Side-chain swaps in an antibody Fv against a hemerythrin-like protein

The target is a hemerythrin-like domain-containing protein from the Parcubacteria group. The site is a helical surface that mixes charged, polar and hydrophobic side chains. All structures and binding effects described here are computed predictions, not experimental findings.

Target sequence: MSKAVAILMEEHQKILKVIQALLKQCDMVEKKGLVNLDFFAKAIDFIKNYADKFHHAKEEDILFVELNKDSAAMHCNPIQQMLYEHDLGRNCVKELEIGVKKNDPAKVLNGGRGYVNLLQQHIYKEDNILYPMADEALNNKAKNEILAKFEEVAKKYSETNKKYELFLNDL

Starting Fv: VH: EVQLLESGGGLVQPGGSLRLSCAASGFTFSDDNMAWVRQAPGKGLEWVSLLSKRGGAAYYADSVKGRFTISRDNSKNTLFLQMNRLRVEDTAVYFCVRDLFPVEDEEDLWGRGTLVTVSS VL: DIQMTQSPSTLSASVGDRVTMTCRASQTIESWLAWYQQKPGKAPKLLIYQASNLQSGIPSRFSGSGSGTEFTLTISSLQPDDVATYYCQQQESTPTFGLGTKVEIK

Modelled complex:
């Protein structure tokens, strides 16, 4: 397992922790009909910035770009499906965000649970299918270039990500 | 007033090319995923292509992959479909669609469609 | 591509009847299914998203159910305004539509 893939898988564990907390809060919304605005605002911020602008952007702009250079040797459907699921997840977050803004428990539940269910299966497919395929398809030069670009992104987001580490610790 | 208006359809021979346009008005175009869906005369709906709002992720049906290119110009609120190497089976009404995953309070938004006829 | 099979292709019923139609996916799509209504000469209109969620502004006589590979659209009391063709669409991957169910009044 390359160091680049290991970084992405570690980030998945953080995302899984947040979506587990999100699922619990959705259960409370269903049970009590009340939306914990502070939690949902922080969760949405984490999803839009850590999970999407930081983590998925590394996949979309760096990893998948390198994999597409060899896509004639790989089946292209895995990458296209992962990109599609990223967009589907963004749509779930949009519904969740509308539900929180309008204090609409039904939209919070639909968007929140939709996101949890999607991301759990998405992460499973990336960790167990796509990432092993990527490690087999990429040579060491490409893996090192990806790692260097991941380290540049991590440096760029180092201050922003401190906020998310605090959020994760309070879950 | 929120609307989508397609143009650029017409009669073309097999192997030819057309470029479809979709003008959007009444909403912030750059905030939405955009798609093309087609319907052959007397037939059902077929999804053709989707362009992500992140501006570069494009998805295509297998039947058009490599021949069609979806793009947008956000400064002109316009979606495009470049159709090359057209075949008789591409004959259809082509709809421009905002976001095939509507979760807003607003209804889903479809254009009126533009007819493409591929015939010798 | 995920194939969507709709049945029946045509359905005739009387006003007030309970009407059901089905949609089957070639592989699991979980709950990522939409139902559309299309009247002749019109663009399609979304009825149901994520298998069971009623879109805003759609009458409550429409309902959707199912998950995995088997899905049902139900009209609890058929109205003349419901004469249309109904399409299911999977959204788990690059979208695909069924061939449609045409609903007619006897």
């Amino acid at each position: 397992m390359s160091k680049a893939v290991a970084i992405l898988m570690e980030e998945h564990q953080k995302i899984l922790k947040v979506i587990q907390a999100l699922l619990k809060q959705c259960d409370m919304v269903e049970k009590k009909g009340l939306v914990n605005l502070d939690f949902f605002a922080k969760a949405i911020d984490f999803i839009k910035n850590y999970a999407d602008k930081f983590h998925h952007a590394k996949e979309e702009d760096i990893l998948f770009v390198e994999l597409n250079k060899d896509s004639a040797a790989m089946h292209c459907n895995p990458i296209q499906q992962m990109l599609y699921e990223h967009d589907l997840g963004r749509n779930c977050v949009k519904e969740l965000e509308i539900g929180v803004k309008k204090n609409d428990p039904a939209k919070v539940l639909n968007g929140g649970r939709g996101y949890v269910n999607l991301l759990q299966q998405h992460i499973y497919k990336e960790d167990n299918i796509l990432y092993p395929m990527a490690d087999e398809a990429l040579n060491n030069k490409a893996k090192n270039e990806i790692l260097a670009k991941f380290e540049e992104v991590a440096k760029k987001y180092s201050e922003t990500n401190k906020k998310y580490e605090l959020f994760l610790n309070d879950l | 007033e929120v609307q989508l208006l397609e143009s650029g359809g017409g009669l073309v021979q097999p192997g030819g090319s057309l470029r479809l346009s979709c003008a959007a008005s009444g909403f912030t175009f750059s905030d939405d995923n955009m798609a093309w869906v087609r319907q052959a005369p007397g037939k059902g709906l077929e999804w053709v292509s989707l362009l992500s709002k992140r501006g570069g992720a494009a998805y295509y049906a297998d039947s058009v992959k490599g021949r069609f290119t979806i793009s947008r110009d956000n400064s002109k609120n316009t979606l495009f479909l470049q159709m090359n190497r057209l075949r008789v089976e591409d004959t259809a009404v082509y709809f421009c669609v905002r976001d095939l995953f509507p979760v807003e309070d607003e209804e889903d938004l479809w254009g009126r469609g533009t007819l493409v006829t591929v015939s010798s | 591509d995920i194939q969507m099979t709709q049945s029946p292709s045509t359905l005739s019923a009387s006003v007030g009847d309970r009407v059901t139609m089905t949609c089957r996916a070639s592989q699991t799509i979980e709950s990522w299914l939409a139902w559309y209504q299309q009247k002749p000469g019109k663009a399609p209109k979304l009825l149901i998203y994520q298998a069971s969620n009623l879109q805003s502004g759609i009458p409550s006589r429409f309902s959707g159910s199912g998950s995995g590979t088997e899905f049902t659209l139900t009209i609890s009391s058929l109205q003349p305004d419901d004469v249309a063709t109904y399409y299911c669409q999977q959204q788990e991957s690059t979208p695909t539509f069924g061939l449609g169910t045409k609903v007619e009044i006897k």

The prefixes H: and L: mark the binder's heavy and light chains, and unprefixed residues belong to the target. Numbering is sequential along each chain and follows no antibody scheme. Each variant is built on, and compared with, the current lead, which at first is the starting Fv.

The sequence containing L:E30N, in CDR-L1, is predicted to bind the target more loosely. The original glutamate hydrogen-bonds to Q121. The variant has no reliable modelled pose, so what the shorter, neutral asparagine does here is unknown. The swap is not kept.

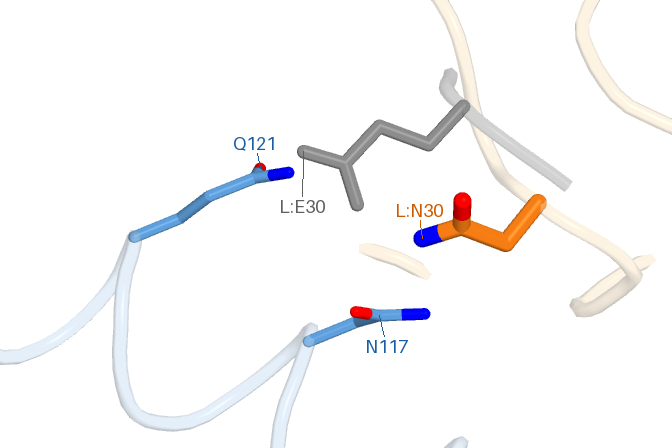
L:E30N near N117 and Q121, with the old side chain in gray, the new one in orange and target residues in blue. In every panel, a dashed line is a polar contact in that particular model; some don't hold up in repeat predictions, and the text doesn't count them.

In this binder, H:D32T in CDR-H1 together with H:D99N in CDR-H3 reduces predicted binding. Both aspartates graze K94, and H:D99 also grazes N91. The swaps remove negative charge near a lysine, but the variant cannot be placed with confidence and the cause remains open. Both are dropped.

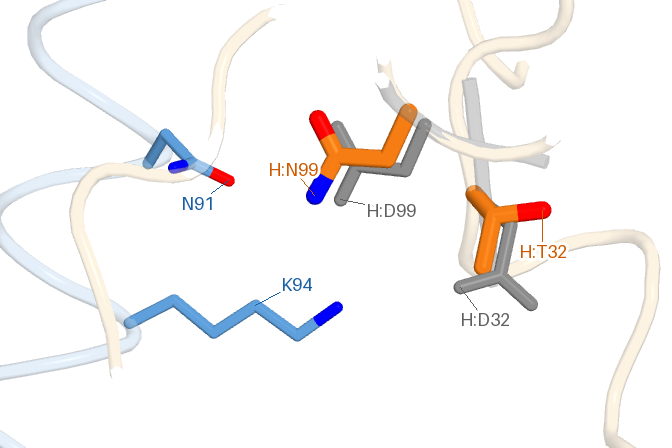
H:D99N and H:D32T near N91 and K94, with the variant laid onto the earlier design's pose.

L:E92R, in CDR-L3, leaves the Fv a stronger predicted binder. The glutamate forms a salt bridge with K125 and a backbone hydrogen bond to Q81, but sits close to the like-charged E85. Arginine reverses the arrangement, pairing with E85 and hydrogen-bonding to Q121 while lying near the positive K125. Of the two charged neighbours, E85 appears to be the more rewarding partner. This variant becomes the current lead.

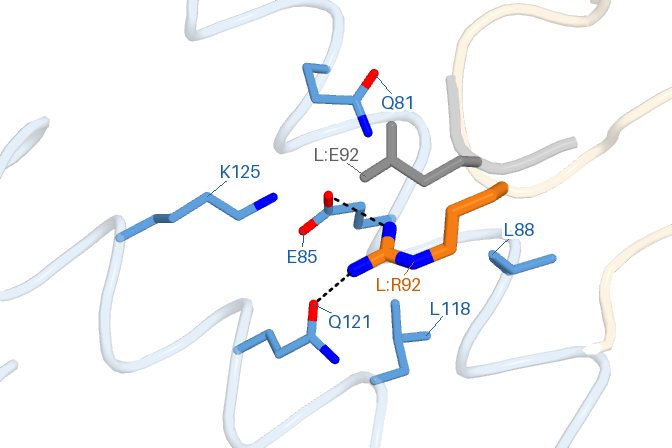
L:E92R among Q81, E85, L88, L118, Q121 and K125.

The computed affinity of the L:Y49L variant is lower than that of the current lead. In the lead, this framework tyrosine only brushes E95 and K107, and leucine makes no lasting contact at all. The reach and polar tip of tyrosine may suit this charged edge, although such light contacts are a thin explanation. Tyrosine stays.

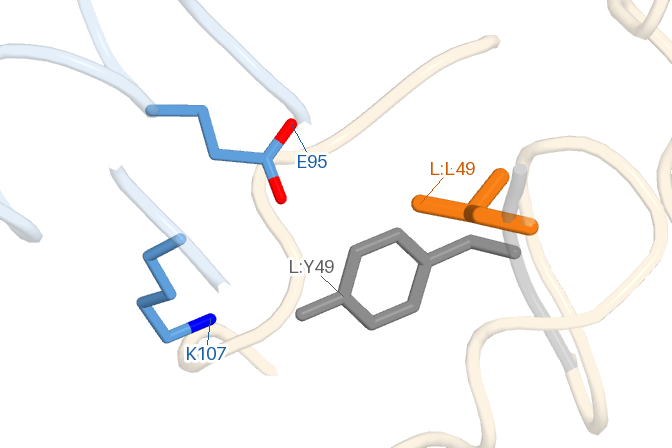
L:Y49L beside E95 and K107.

As a variant of the current lead, L:Q50L in CDR-L2 is predicted to be a much weaker binder. Glutamine hydrogen-bonds to N110, whereas leucine merely rests against it. The likely cost is that the N110 amide is covered by a side chain unable to donate or accept a hydrogen bond. Glutamine is retained.

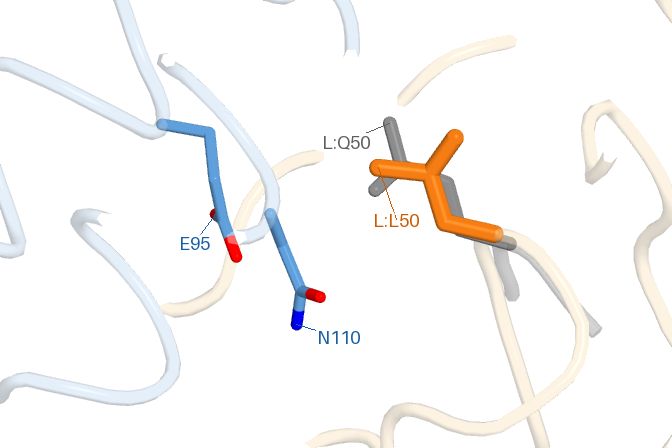
L:Q50L beside E95 and N110.

For the H:N33D variant, in CDR-H1, predicted affinity holds about steady. Asparagine lightly touches D87 and N91, and the similarly sized aspartate lightly touches only N91. Neither is much engaged in this setting, which fits the neutral result. The lead is unchanged.

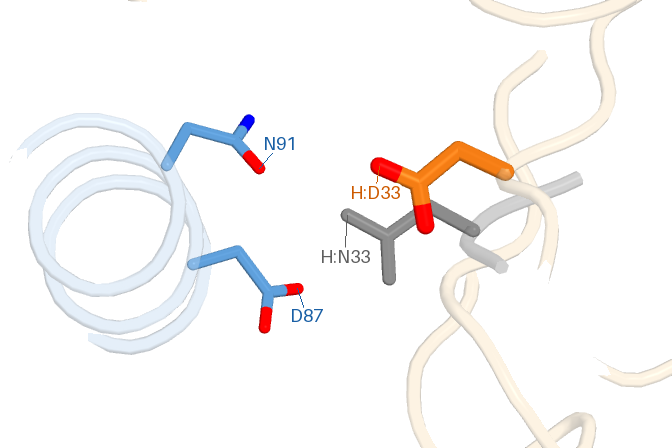
H:N33D near D87 and N91.

The sequence containing H:L50F, H:V103M and L:T94S binds far more loosely in the prediction. In CDR-H2, H:L50 packs against Y84, while the bulkier phenylalanine meets the charged D87 instead. In CDR-H3, H:M103 keeps valine's contacts with K94 and E95 but loses a backbone hydrogen bond to K107. CDR-L3 position L:94 skims Q80, Q81 and Y84 either way. Lost packing on Y84 is a plausible cause, but the swaps are not tested separately. None is kept.

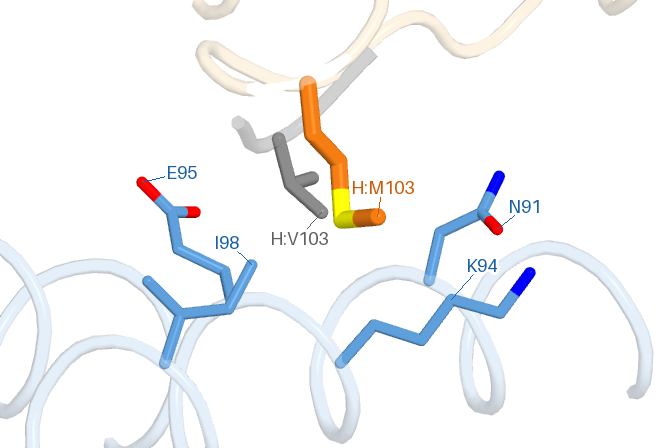
H:V103M near N91, K94, E95 and I98.

Combining H:F101M, L:E30N and L:R92Y reduces the expected binding. In CDR-H3, methionine lies against L88 and N91 just as phenylalanine does. L:N30 keeps the hydrogen bond to Q121 but not the one that glutamate makes to N117 in this lead. L:Y92 hydrogen-bonds to Q121, K125 and, through its backbone, Q81, but gives up the E85 salt bridge. H:Y59 also loses its bond to the L83 backbone. The missing salt bridge may outweigh the added hydrogen bonds, though no single swap can be blamed. The set is discarded.

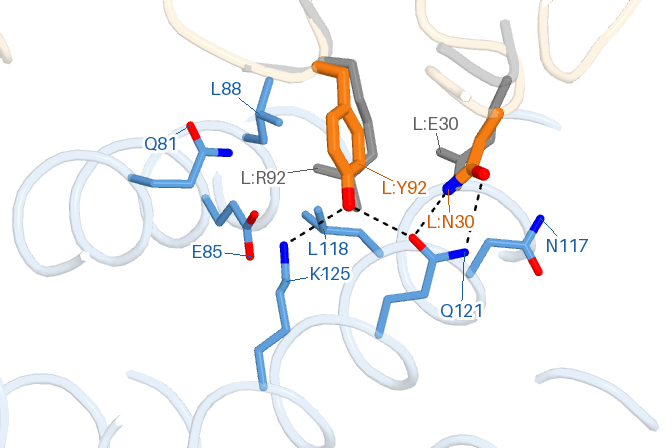
L:R92Y and L:E30N with Q81, E85, L88, N117, L118, Q121 and K125.

Together, H:F101Y, L:E30H and L:W32M leave the Fv a much weaker predicted binder. In the lead, H:F101 and the CDR-L1 residue L:W32 both cover L88, and also touch N91 and C92 respectively, while L:E30 bonds to N117 and Q121. Altering both rings may disturb the packing around L88, but no dependable pose emerges to confirm this. The lead stands.

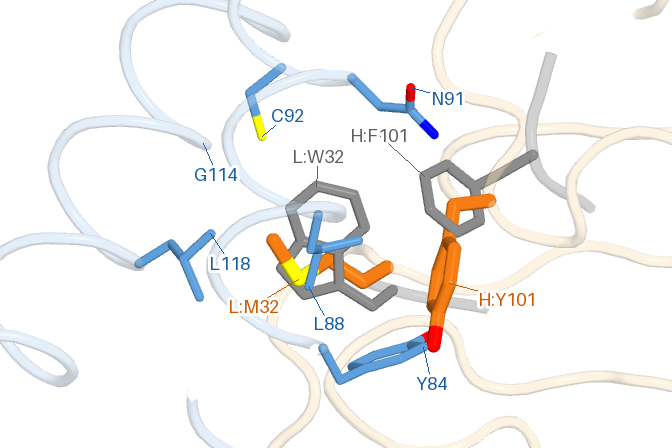
L:W32M and H:F101Y near Y84, L88, N91, C92, G114 and L118, with the variant laid onto the earlier design's pose.

The variant carrying H:A58T and L:W32F has a higher computed affinity than the current lead. CDR-H2 position H:58 makes no persistent contact before or after. L:F32 keeps tryptophan's packing on L88 and C92 and adds G114, suggesting that the smaller ring settles better into this nonpolar patch. Elsewhere, L:Q50 gains packing on N110 and H:K53 approaches the like-charged K94. The contacts point to L:W32F, without isolating it, and both swaps are carried forward.

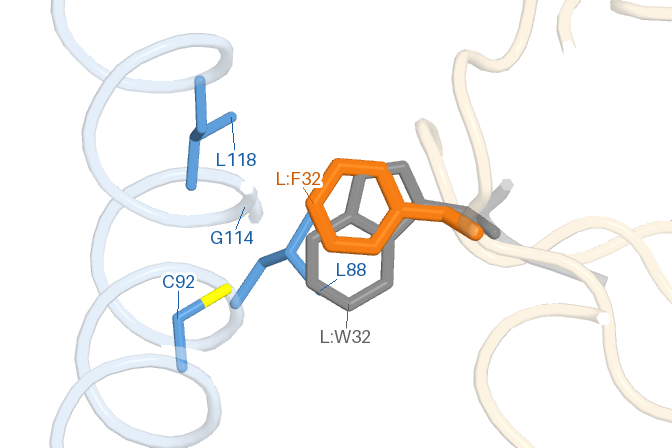
L:W32F against L88, C92, G114 and L118.

Relative to the current lead, H:V103H is predicted to be an about equally effective binder. Valine packs against K94, E95 and I98, whereas histidine only skims N91 and E95. The adjacent H:E104 gains packing on K94, which may offset the loss. Valine stays.

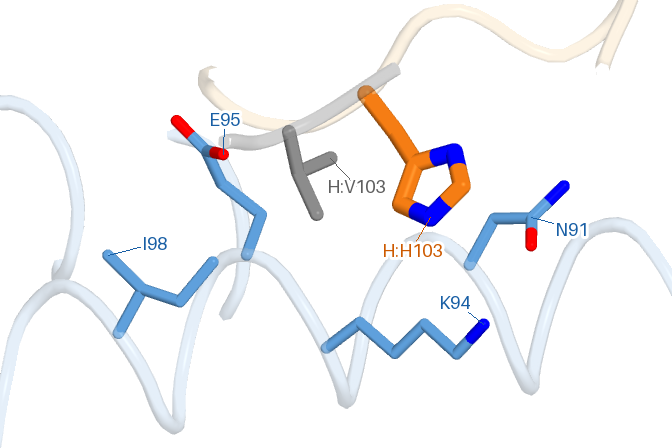
H:V103H near N91, K94, E95 and I98.

For the variant with H:A57R, L:Q91H and L:T94P, predicted affinity improves. In CDR-H2, alanine has no steady contact, but arginine reaches E60 and D87 to form salt bridges and packs on L83, despite the nearby positive R90. In CDR-L3, L:H91 preserves a backbone hydrogen bond to Y84, and proline moves the packing of L:94 from Q80 to Y84. H:F101 gains contact with D87 and L:S93 a hydrogen bond to Q81, while the H:Y60 backbone bond to Q80 and the H:V103 contact with K94 disappear. Charge pairing and better cover of Y84 could both contribute. All three swaps enter the lead.

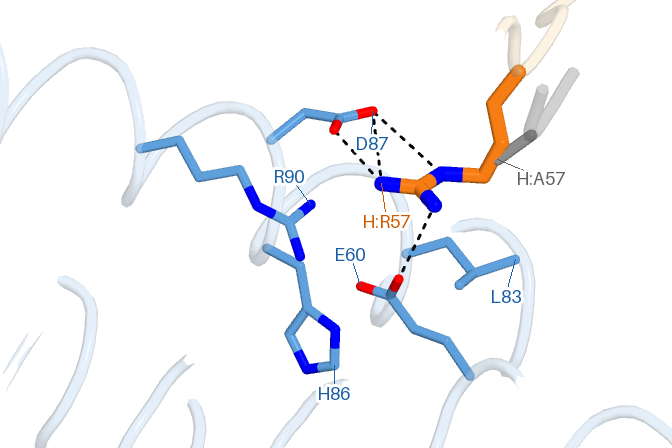
H:A57R among E60, L83, H86, D87 and R90.

The sequence containing H:F101M alone is predicted to bind more tightly. Phenylalanine packs on Y84, D87, L88 and N91. Methionine keeps the contacts with Y84, D87 and L88, and its backbone hydrogen-bonds to N91. A flexible side chain may cover the same surface while letting the loop make this bond. The swap is kept, and its result suggests that the earlier loss in combination arose from the accompanying swaps or the different background.

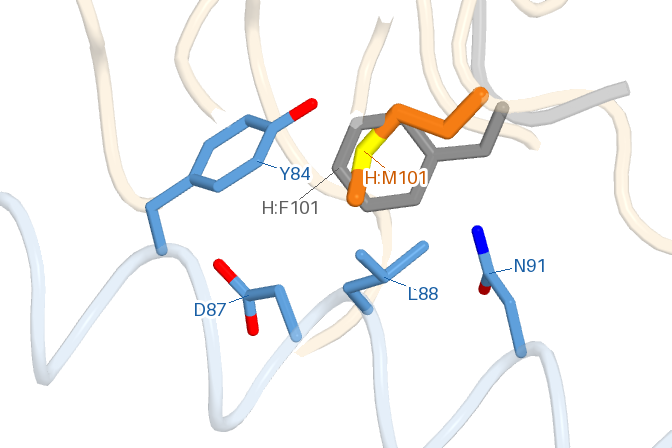
H:F101M against Y84, D87, L88 and N91.

In the present binder, L:E30N boosts predicted binding. Glutamate now only rests against N117, whereas asparagine hydrogen-bonds to Q121, although the distant H:E106 loses a salt bridge with K94. The same swap is unfavorable in the starting Fv, where glutamate already bonds to Q121, so its value seems to depend on the surrounding residues. It joins the lead.

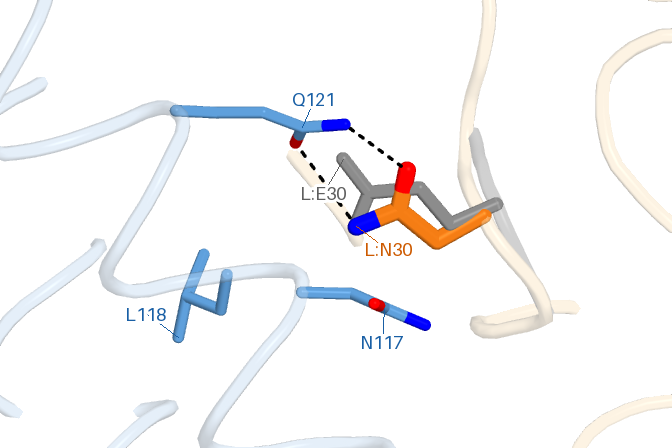
L:E30N near N117, L118 and Q121.

H:Y59Q, L:T28R and L:R92Q together leave a far weaker binder in the model. In CDR-H2, glutamine preserves the packing of H:Y59 on Q80 and Y84 but loses its hydrogen bonds to D87 and the L83 and Y84 backbone. L:Q92 makes only a backbone bond to Q81, giving up arginine's hold on E85, L118 and Q121. In CDR-L1, L:T28 grazes Q121 and its replacement finds no stable partner. H:K65 and L:S93 also lose hydrogen bonds. H:D99 gains one to N91 and H:K53 moves away from K94, but this apparently cannot offset the losses at H:59 and L:92. The swaps are dropped.

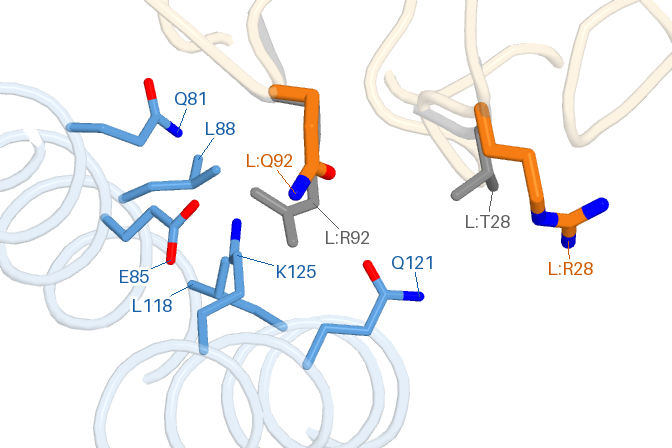
L:R92Q and L:T28R with Q81, E85, L88, L118, Q121 and K125.

The modelled affinity of the variant with H:N33D, H:S52I, H:D99G and H:P102M is higher than that of the current lead. H:D33 now hydrogen-bonds to N91, which asparagine only brushes. In CDR-H2, H:I52 trades serine's hydrogen bond to D87 for packing, perhaps affordable because H:R57 and H:Y59 already satisfy that carboxylate. H:99 and H:102 make no steady contact before or after, but adding glycine and removing proline could let CDR-H3 adjust. H:N33D alone is neutral in an earlier lead, and the gain cannot be assigned to one swap. All four are kept.

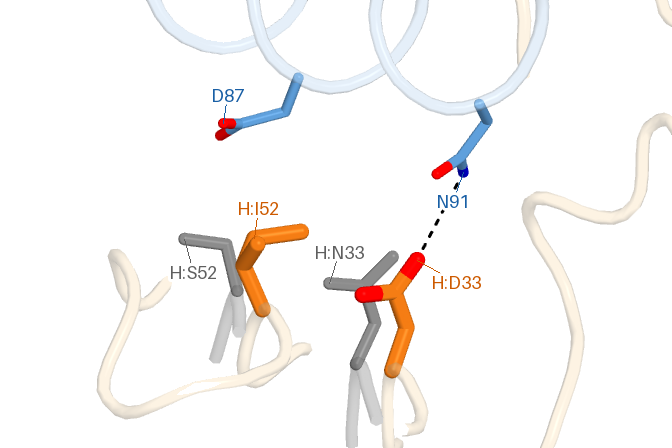
H:S52I and H:N33D beside D87 and N91.

As a variant of the current lead, the combination of H:M101N, H:D105R, L:F32S and L:H91V is expected to be a much weaker binder. H:N101 only skims the surface that methionine covers and loses the backbone bond to N91. L:S32 abandons the packing on L88, C92, G114 and L118. L:V91 keeps the backbone bond to Y84, and CDR-H3 position H:105 remains marginal. H:D31 and H:M102 gain contacts, but H:V103 loses its packing on N91 and E95, and H:E104 its salt bridge with K94. Small polar side chains probably leave the patch around L88 uncovered. The set is not adopted.

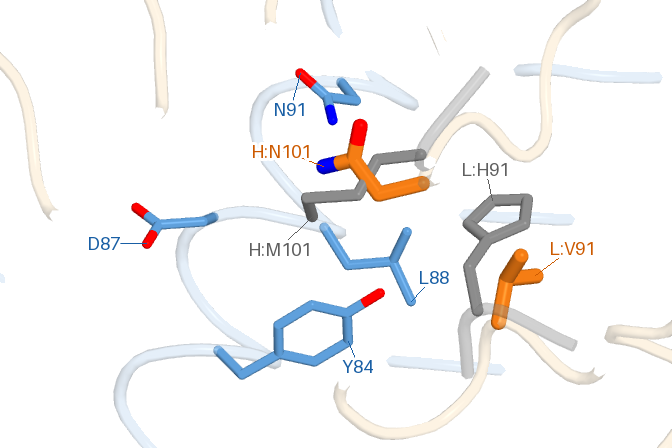
H:M101N and L:H91V near Y84, D87, L88 and N91.

The best design overall is therefore the lead that precedes this last variant. It carries H:N33D, H:S52I, H:A57R, H:A58T, H:D99G, H:F101M and H:P102M, with L:E30N, L:W32F, L:Q91H, L:E92R and L:T94P. Its interface is modelled with confidence, and its predicted binding is far stronger than that of the starting Fv.

Final Fv: VH: EVQLLESGGGLVQPGGSLRLSCAASGFTFSDDDMAWVRQAPGKGLEWVSLLIKRGGRTYYADSVKGRFTISRDNSKNTLFLQMNRLRVEDTAVYFCVRGLMMVEDEEDLWGRGTLVTVSS VL: DIQMTQSPSTLSASVGDRVTMTCRASQTINSFLAWYQQKPGKAPKLLIYQASNLQSGIPSRFSGSGSGTEFTLTISSLQPDDVATYYCQQHRSPPTFGLGTKVEIK

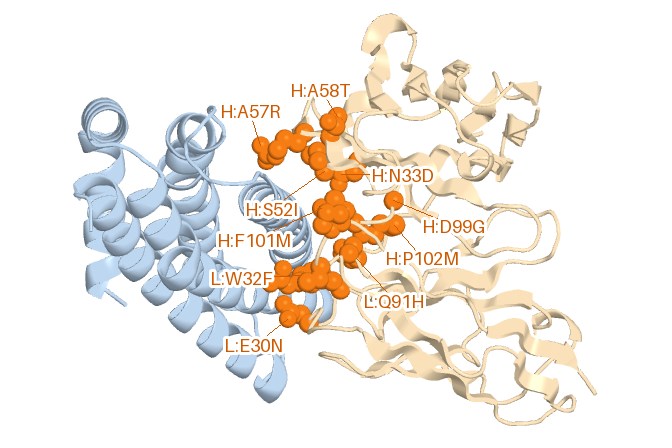
The final complex, with the target in pale blue, the binder in pale orange and side chains that differ from the start as orange spheres.

For this target, the predictions favor hydrophobic cover of Y84, L88 and the adjoining C92, G114 and L118, supplied by methionine at H:101, phenylalanine at L:32, leucine at H:50 and proline at L:94. They favor arginine facing the acidic residues, at L:92 for E85 and at H:57 for E60 and D87, even with a positive neighbour nearby. Polar partners complete the interface: tyrosine at H:59 for D87 and the helix backbone, glutamine at L:50 for N110, aspartate at H:33 for N91 and, depending on background, asparagine at L:30 for Q121. The evidence is most direct for L:92, L:50 and H:101, where single swaps change the outcome, and weaker for positions varied only in groups. The predictions disfavor leucine at L:49 or L:50, and combinations that remove the L:92 arginine, lose the H:59 hydrogen bonds, enlarge H:50 or put small polar side chains over L88.